Scientist: The target is a phage related protein from Hyphomicrobiales, with this sequence: MSLSEQYRRDEELNARLTILKAVHEEHDHQLNDILIQKRLDYFGHRKSKDWVRTQLRAMADLGVFTLREIGTAMVAEITETGIDHVERRTIIEGIARPGAAR

The starting minibinder is: GAKLEEDETEEEFRRRTGSGTRAQRAVDDIKFALFDIDKALFKLAFKLLELAEANGGDPELVKAYEKAQKHAEDTDAAHTKIVRKLEKWLAKQR

Every structure and binding change here is a computed prediction, not a measurement.

What happens with the binder substitutions E11->I and L49->Y?

Colleague: Together they are predicted to improve binding, and the variant becomes the baseline. Binder positions 11 and 49 keep their target partners, F43 and I70 respectively, while binder T9 gains a hydrogen bond to the F43 backbone. Isoleucine may suit an aromatic neighbour better than glutamate does, and tyrosine offers a broader surface, but neither can be credited alone.

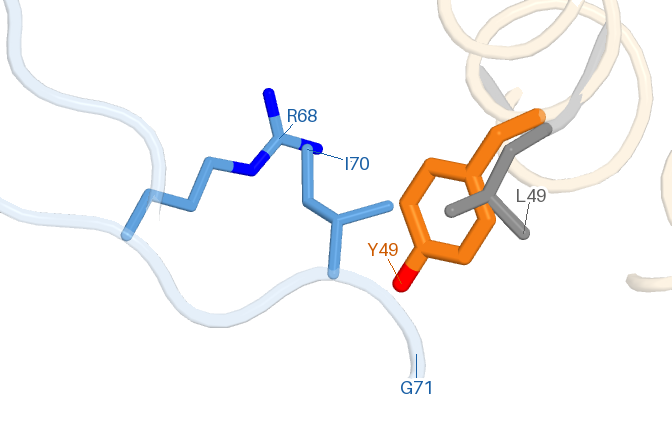
Binder L49->Y near target R68, I70 and G71, with the old side chain gray, the new one orange and target residues blue. Only one of the repeated predictions is pictured each time, with dashes for its possible hydrogen bonds; the text follows the consensus of the predictions, so the two can differ.

Scientist: How about E5->D with D38->Y?

Colleague: That pair is predicted to diminish binding sharply, so the baseline stays. In the binder's second helix, D38 forms a salt bridge with target K38. Tyrosine lies against target K38 and L35 but offers no opposite charge. Binder position 5 only grazes the target either way, making the lost bridge the likelier cause.

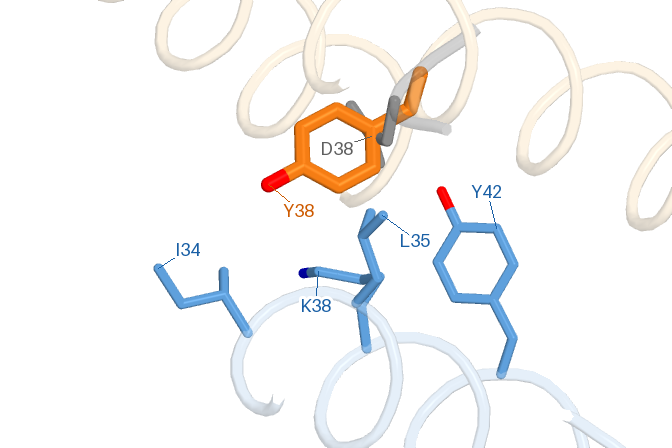
Binder D38->Y beside target I34, L35, K38 and Y42.

Scientist: What does T9->I do on its own?

Colleague: Predicted binding is essentially unchanged, and T9 stays. This binder loop residue touches target F43 and hydrogen-bonds to its backbone. Isoleucine makes no lasting contact, but the binder shifts and its E73 meets target T72, which may offset the loss.

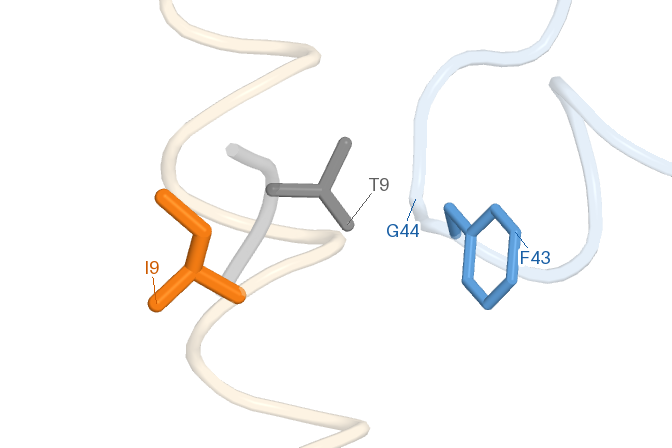
Binder T9->I near target F43 and G44.

Scientist: And K43->Q, in the second helix?

Colleague: It is predicted to impair binding and is set aside. Binder K43 forms salt bridges with target E26 and D28 and a hydrogen bond to the backbone of target Q30. Glutamine holds none of these, suggesting that this acidic loop wants a positive partner.

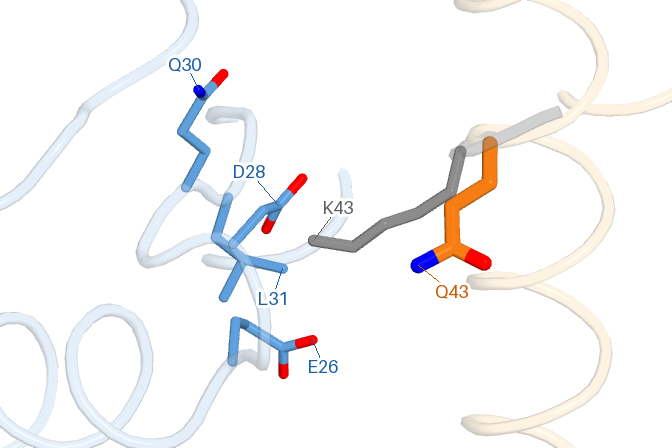
Binder K43->Q with target E26, D28, Q30 and L31.

Scientist: What about F35->R in the same helix?

Colleague: Arginine is predicted to impair binding severely, so phenylalanine remains. The binder's ring nestles among target L35, K38, R39, Y42 and F43. Arginine gives up that packing and brings a positive charge close to target R39. Lysine and arginine have long hydrocarbon stems, so a patch containing them can still welcome an aromatic ring.

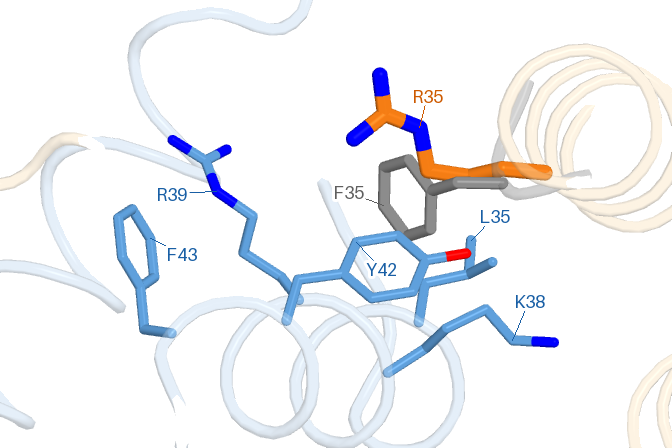
Binder F35->R among target L35, K38, R39, Y42 and F43.

Scientist: How does F46->E fare?

Colleague: This one is predicted to boost binding and joins the baseline. Binder F46 rests against target Q30 and I70. Glutamate still touches I70 and adds a hydrogen bond to target N32. Nearby, binder K39, Y49 and E50 gain contacts with target L31, G71 and I70, respectively. A polar side chain may fit this partly polar site better and let its neighbours settle.

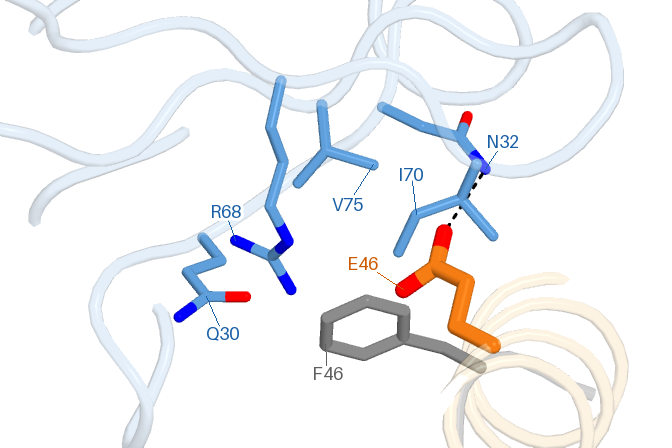
Binder F46->E near target Q30, N32 and I70.

Scientist: Suppose F42->D comes with K43->R?

Colleague: The combination is predicted to diminish binding, and neither is kept. Binder R43 preserves lysine's links to the target's acidic loop. Binder F42 covers target I34 and L35, whereas aspartate loses I34 and hydrogen-bonds to target N32. Reduced hydrophobic cover is the plausible cost, though binder K39 also loses touch with target L31.

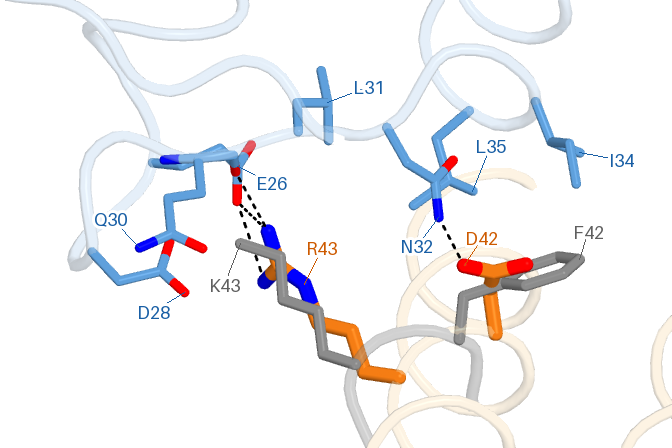
Binder F42->D and K43->R with target E26, D28, N32, I34 and L35.

Scientist: What comes of K31->G plus D38->Q?

Colleague: They are predicted to impair binding greatly, leaving the baseline in place. Binder Q38 still touches target K38, but without the salt bridge. Glycine removes the binder side chain that lies along target Y42 and F43, and binder F35 loses both those partners too. Glycine can also loosen a helix, so either substitution could contribute.

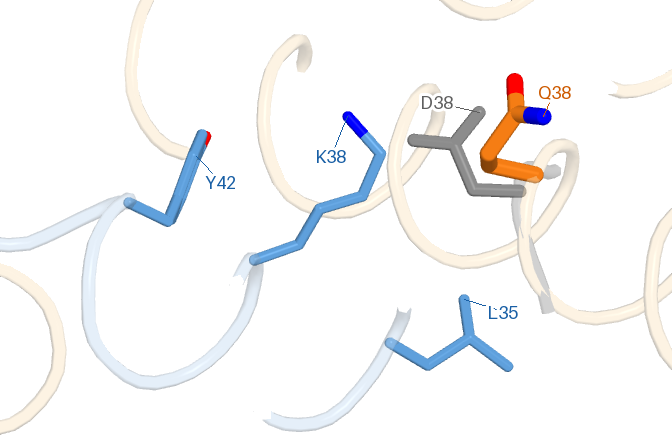
Binder D38->Q beside target L35, K38 and Y42.

Scientist: And D7->G, in the loop near the binder's N terminus?

Colleague: Binding is predicted to improve, and G7 is carried forward. Binder D7 touches target L17 and P98, pairs with K21 and hydrogen-bonds to the G99 backbone. Glycine trades those contacts for hydrogen bonds from its own backbone to target N14 and T18. Its flexibility and small size probably let the loop lie closer to that target helix.

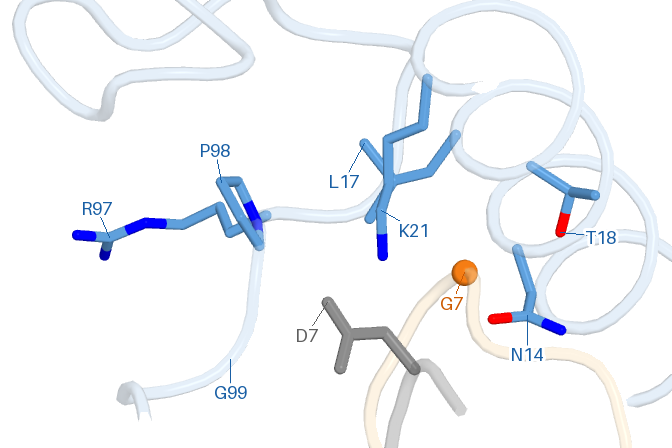
Binder D7->G near target N14, L17, T18, K21 and G99.

Scientist: What is the effect of E5->D with F42->Y?

Colleague: They leave predicted binding about level, so the baseline stands. Binder Y42 covers target I34 and L35 as phenylalanine does, consistent with either ring serving there. Binder D5 gains a salt bridge to target R102, but binder R16 also approaches that positive residue, and the effects may cancel.

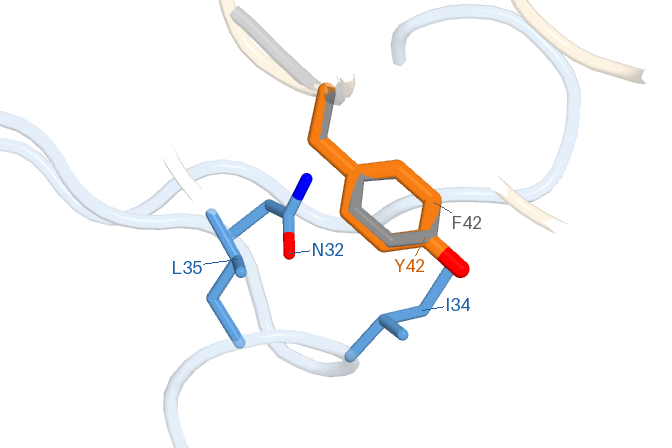
Binder F42->Y with target N32, I34 and L35.

Scientist: How do E8->D and K39->Y compare with the baseline?

Colleague: They are predicted to diminish binding substantially, and both are dropped. Binder position 8 hardly reaches the target in either form. At binder position 39, tyrosine keeps contact with target E26, L31 and L35, but a hydrogen bond replaces the salt bridge to E26. The binder also shifts, losing its G7 hydrogen bonds and the contact between its I11 and target F43. Lost charge or added bulk at 39 may be responsible.

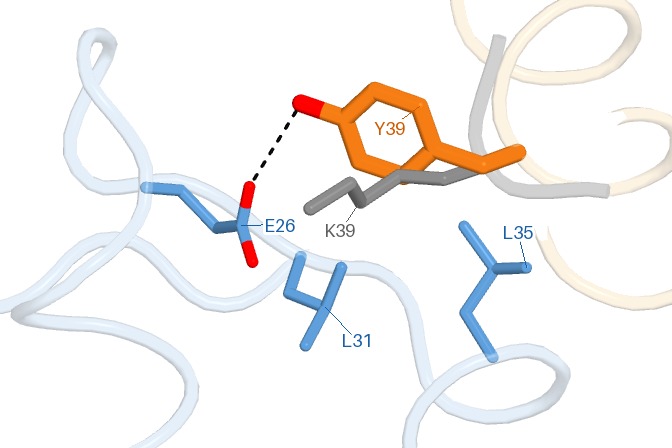
Binder K39->Y beside target E26, L31 and L35.

Scientist: What about T9->F together with F32->V?

Colleague: This variant is predicted to impair binding and is not adopted. Binder position 9 leaves target F43 for target T18 and R39, while the smaller binder V32 still reaches F43. The binder sits differently, its G7 hydrogen bonds disappear, and its E6 parts from target A96. The new ring may displace the loop, though valine's share is unresolved.

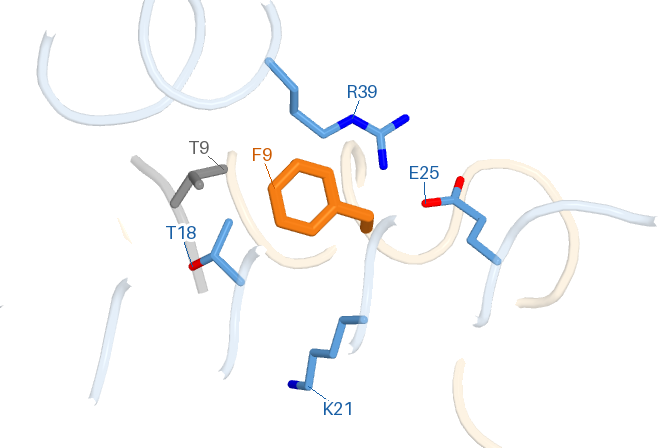
Binder T9->F near target T18, K21, E25 and R39, with the old binder laid onto the new pose.

Scientist: And I11->P with L34->F?

Colleague: No appreciable change in binding is predicted, so neither is retained. Proline, in the binder's first helix, meets target F43 as isoleucine does. Binder position 34 only brushes target Y42 with either side chain, so the similar outcome fits the similar contacts.

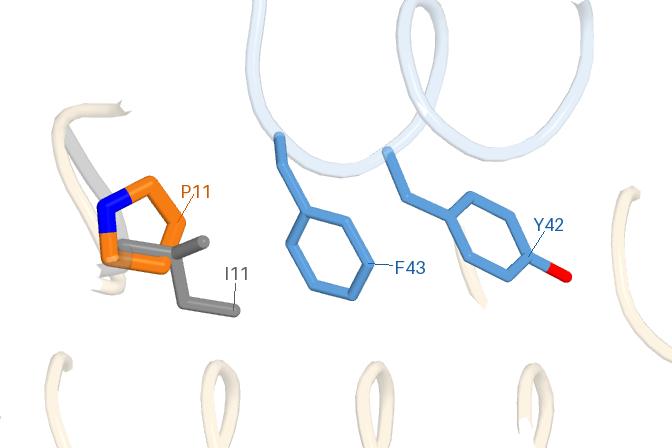
Binder I11->P next to target Y42 and F43.

Scientist: What does K43->A do?

Colleague: Alanine is predicted to diminish binding, and the binder keeps K43. The short side chain loses the links to target E26, D28 and Q30. Binder K39 switches its salt bridge from target E26 to D28, and binder E46 loses its hydrogen bond to target N32. As with glutamine, removing the positive charge appears costly.

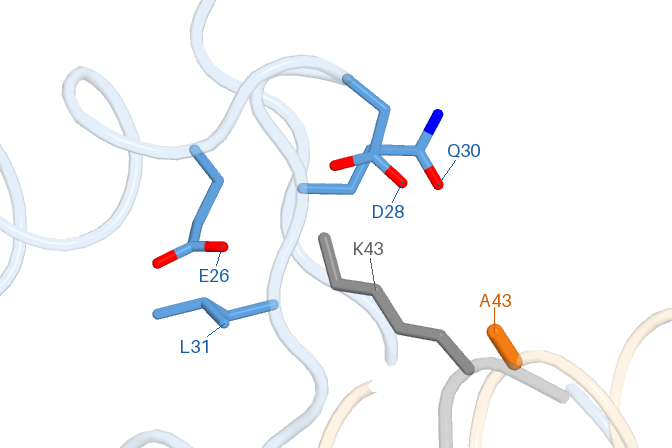
Binder K43->A with target E26, D28, Q30 and L31.

Scientist: How about F35->Y?

Colleague: Predicted binding holds steady, and the baseline is unchanged. Tyrosine sits among the same target residues, L35, K38, R39, Y42 and F43. Set beside the arginine variant, this suggests that the aromatic ring matters and the extra hydroxyl is simply tolerated.

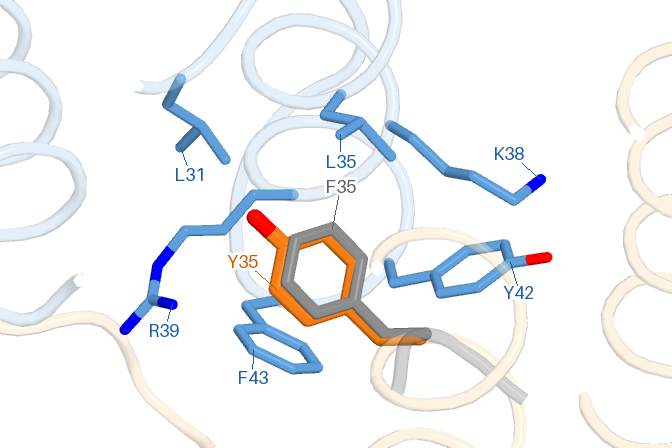
Binder F35->Y among target L35, K38, R39, Y42 and F43.

Scientist: What happens with R16->P, in the first helix?

Colleague: It is predicted to impair binding heavily, so R16 stays. Neither residue has a stable contact with the target, so direct contacts cannot explain it. Proline lacks the backbone NH used in helical hydrogen bonding and may distort the helix. That would fit the binder's shifted position and its lost loop contacts with target N14, T18 and A96.

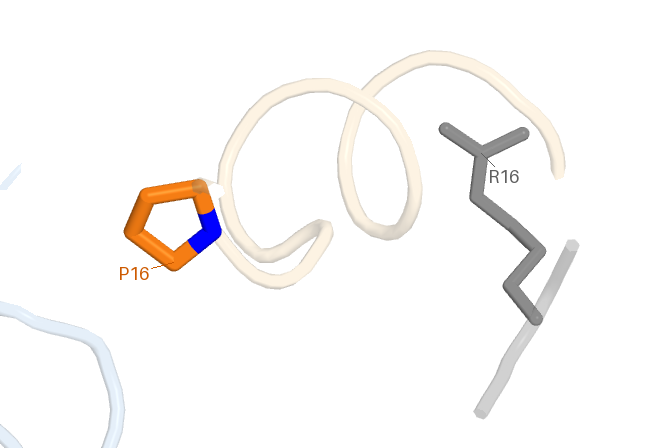
Binder R16->P, with the old binder laid onto the new pose and no target residue close enough to draw.

Scientist: And I11->L paired with K43->R?

Colleague: Binding is predicted to stay much the same, and neither enters the baseline. Binder L11 keeps contact with target F43 and adds a hydrogen bond between their backbones. Binder R43 reproduces lysine's bonds to target E26, D28 and Q30. Arginine thus seems acceptable, which points to F42->D as the liability in the earlier pairing.

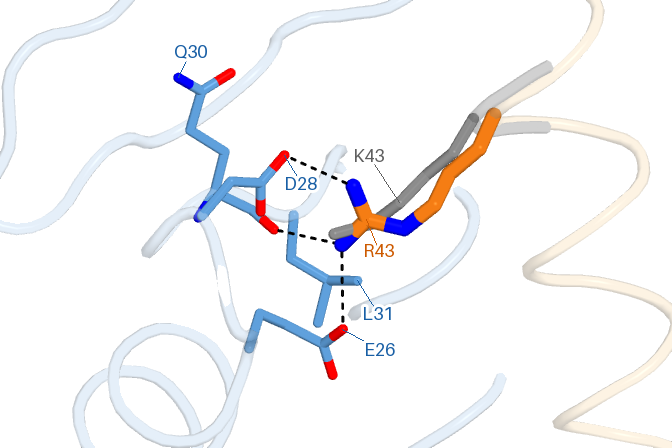
Binder K43->R with target E26, D28, Q30 and L31.

Scientist: Which design ranks highest overall?

Colleague: The one carrying D7->G, E11->I, F46->E and L49->Y. Together these are predicted to boost binding greatly over the start, and the interface is modelled with confidence.

Its sequence is: GAKLEEGETEIEFRRRTGSGTRAQRAVDDIKFALFDIDKALFKLAEKLYELAEANGGDPELVKAYEKAQKHAEDTDAAHTKIVRKLEKWLAKQR

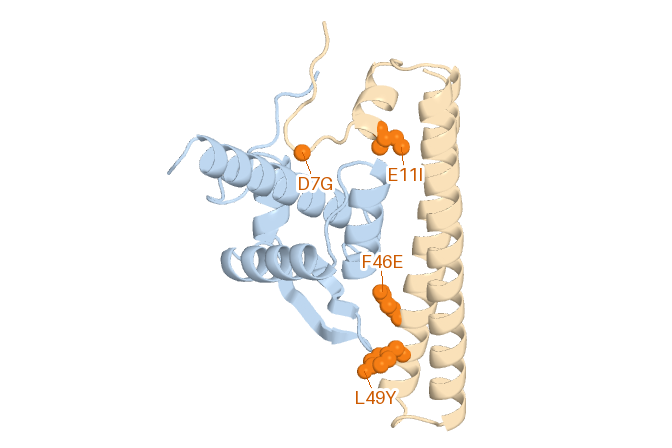
The whole final complex, with the target pale blue, the binder pale orange and side chains that differ from the start as orange spheres.

Scientist: So what does this target want from a binder?

Colleague: The predictions favor a second helix that combines aromatic packing with matched charges. Binder position 35 suits phenylalanine or tyrosine against the target helix running from L35 to F43, and position 42 suits either ring over target I34 and L35. Around them, the preference is for aspartate at 38 facing target K38, lysine at 39 facing target E26, and lysine or arginine at 43 facing target E26 and D28. The evidence at 38, 39 and 42 comes only from paired substitutions, so it is less certain.

Further out, the predictions favor glutamate at binder position 46 to reach target N32, and glycine at 7 so that the backbone can meet target N14 and T18. A nonpolar residue at 11 and tyrosine at 49 are supported jointly. The binder's third helix adds D76 and T80 against target K38, V83 against target Y42 and R84 against target D41, though no variant tests them.

The predictions argue against putting charged residues in place of the rings at binder positions 35 and 42, or removing the charges at 38, 39 and 43. They also disfavor proline at 16 and other changes that pull the G7 loop away from the target.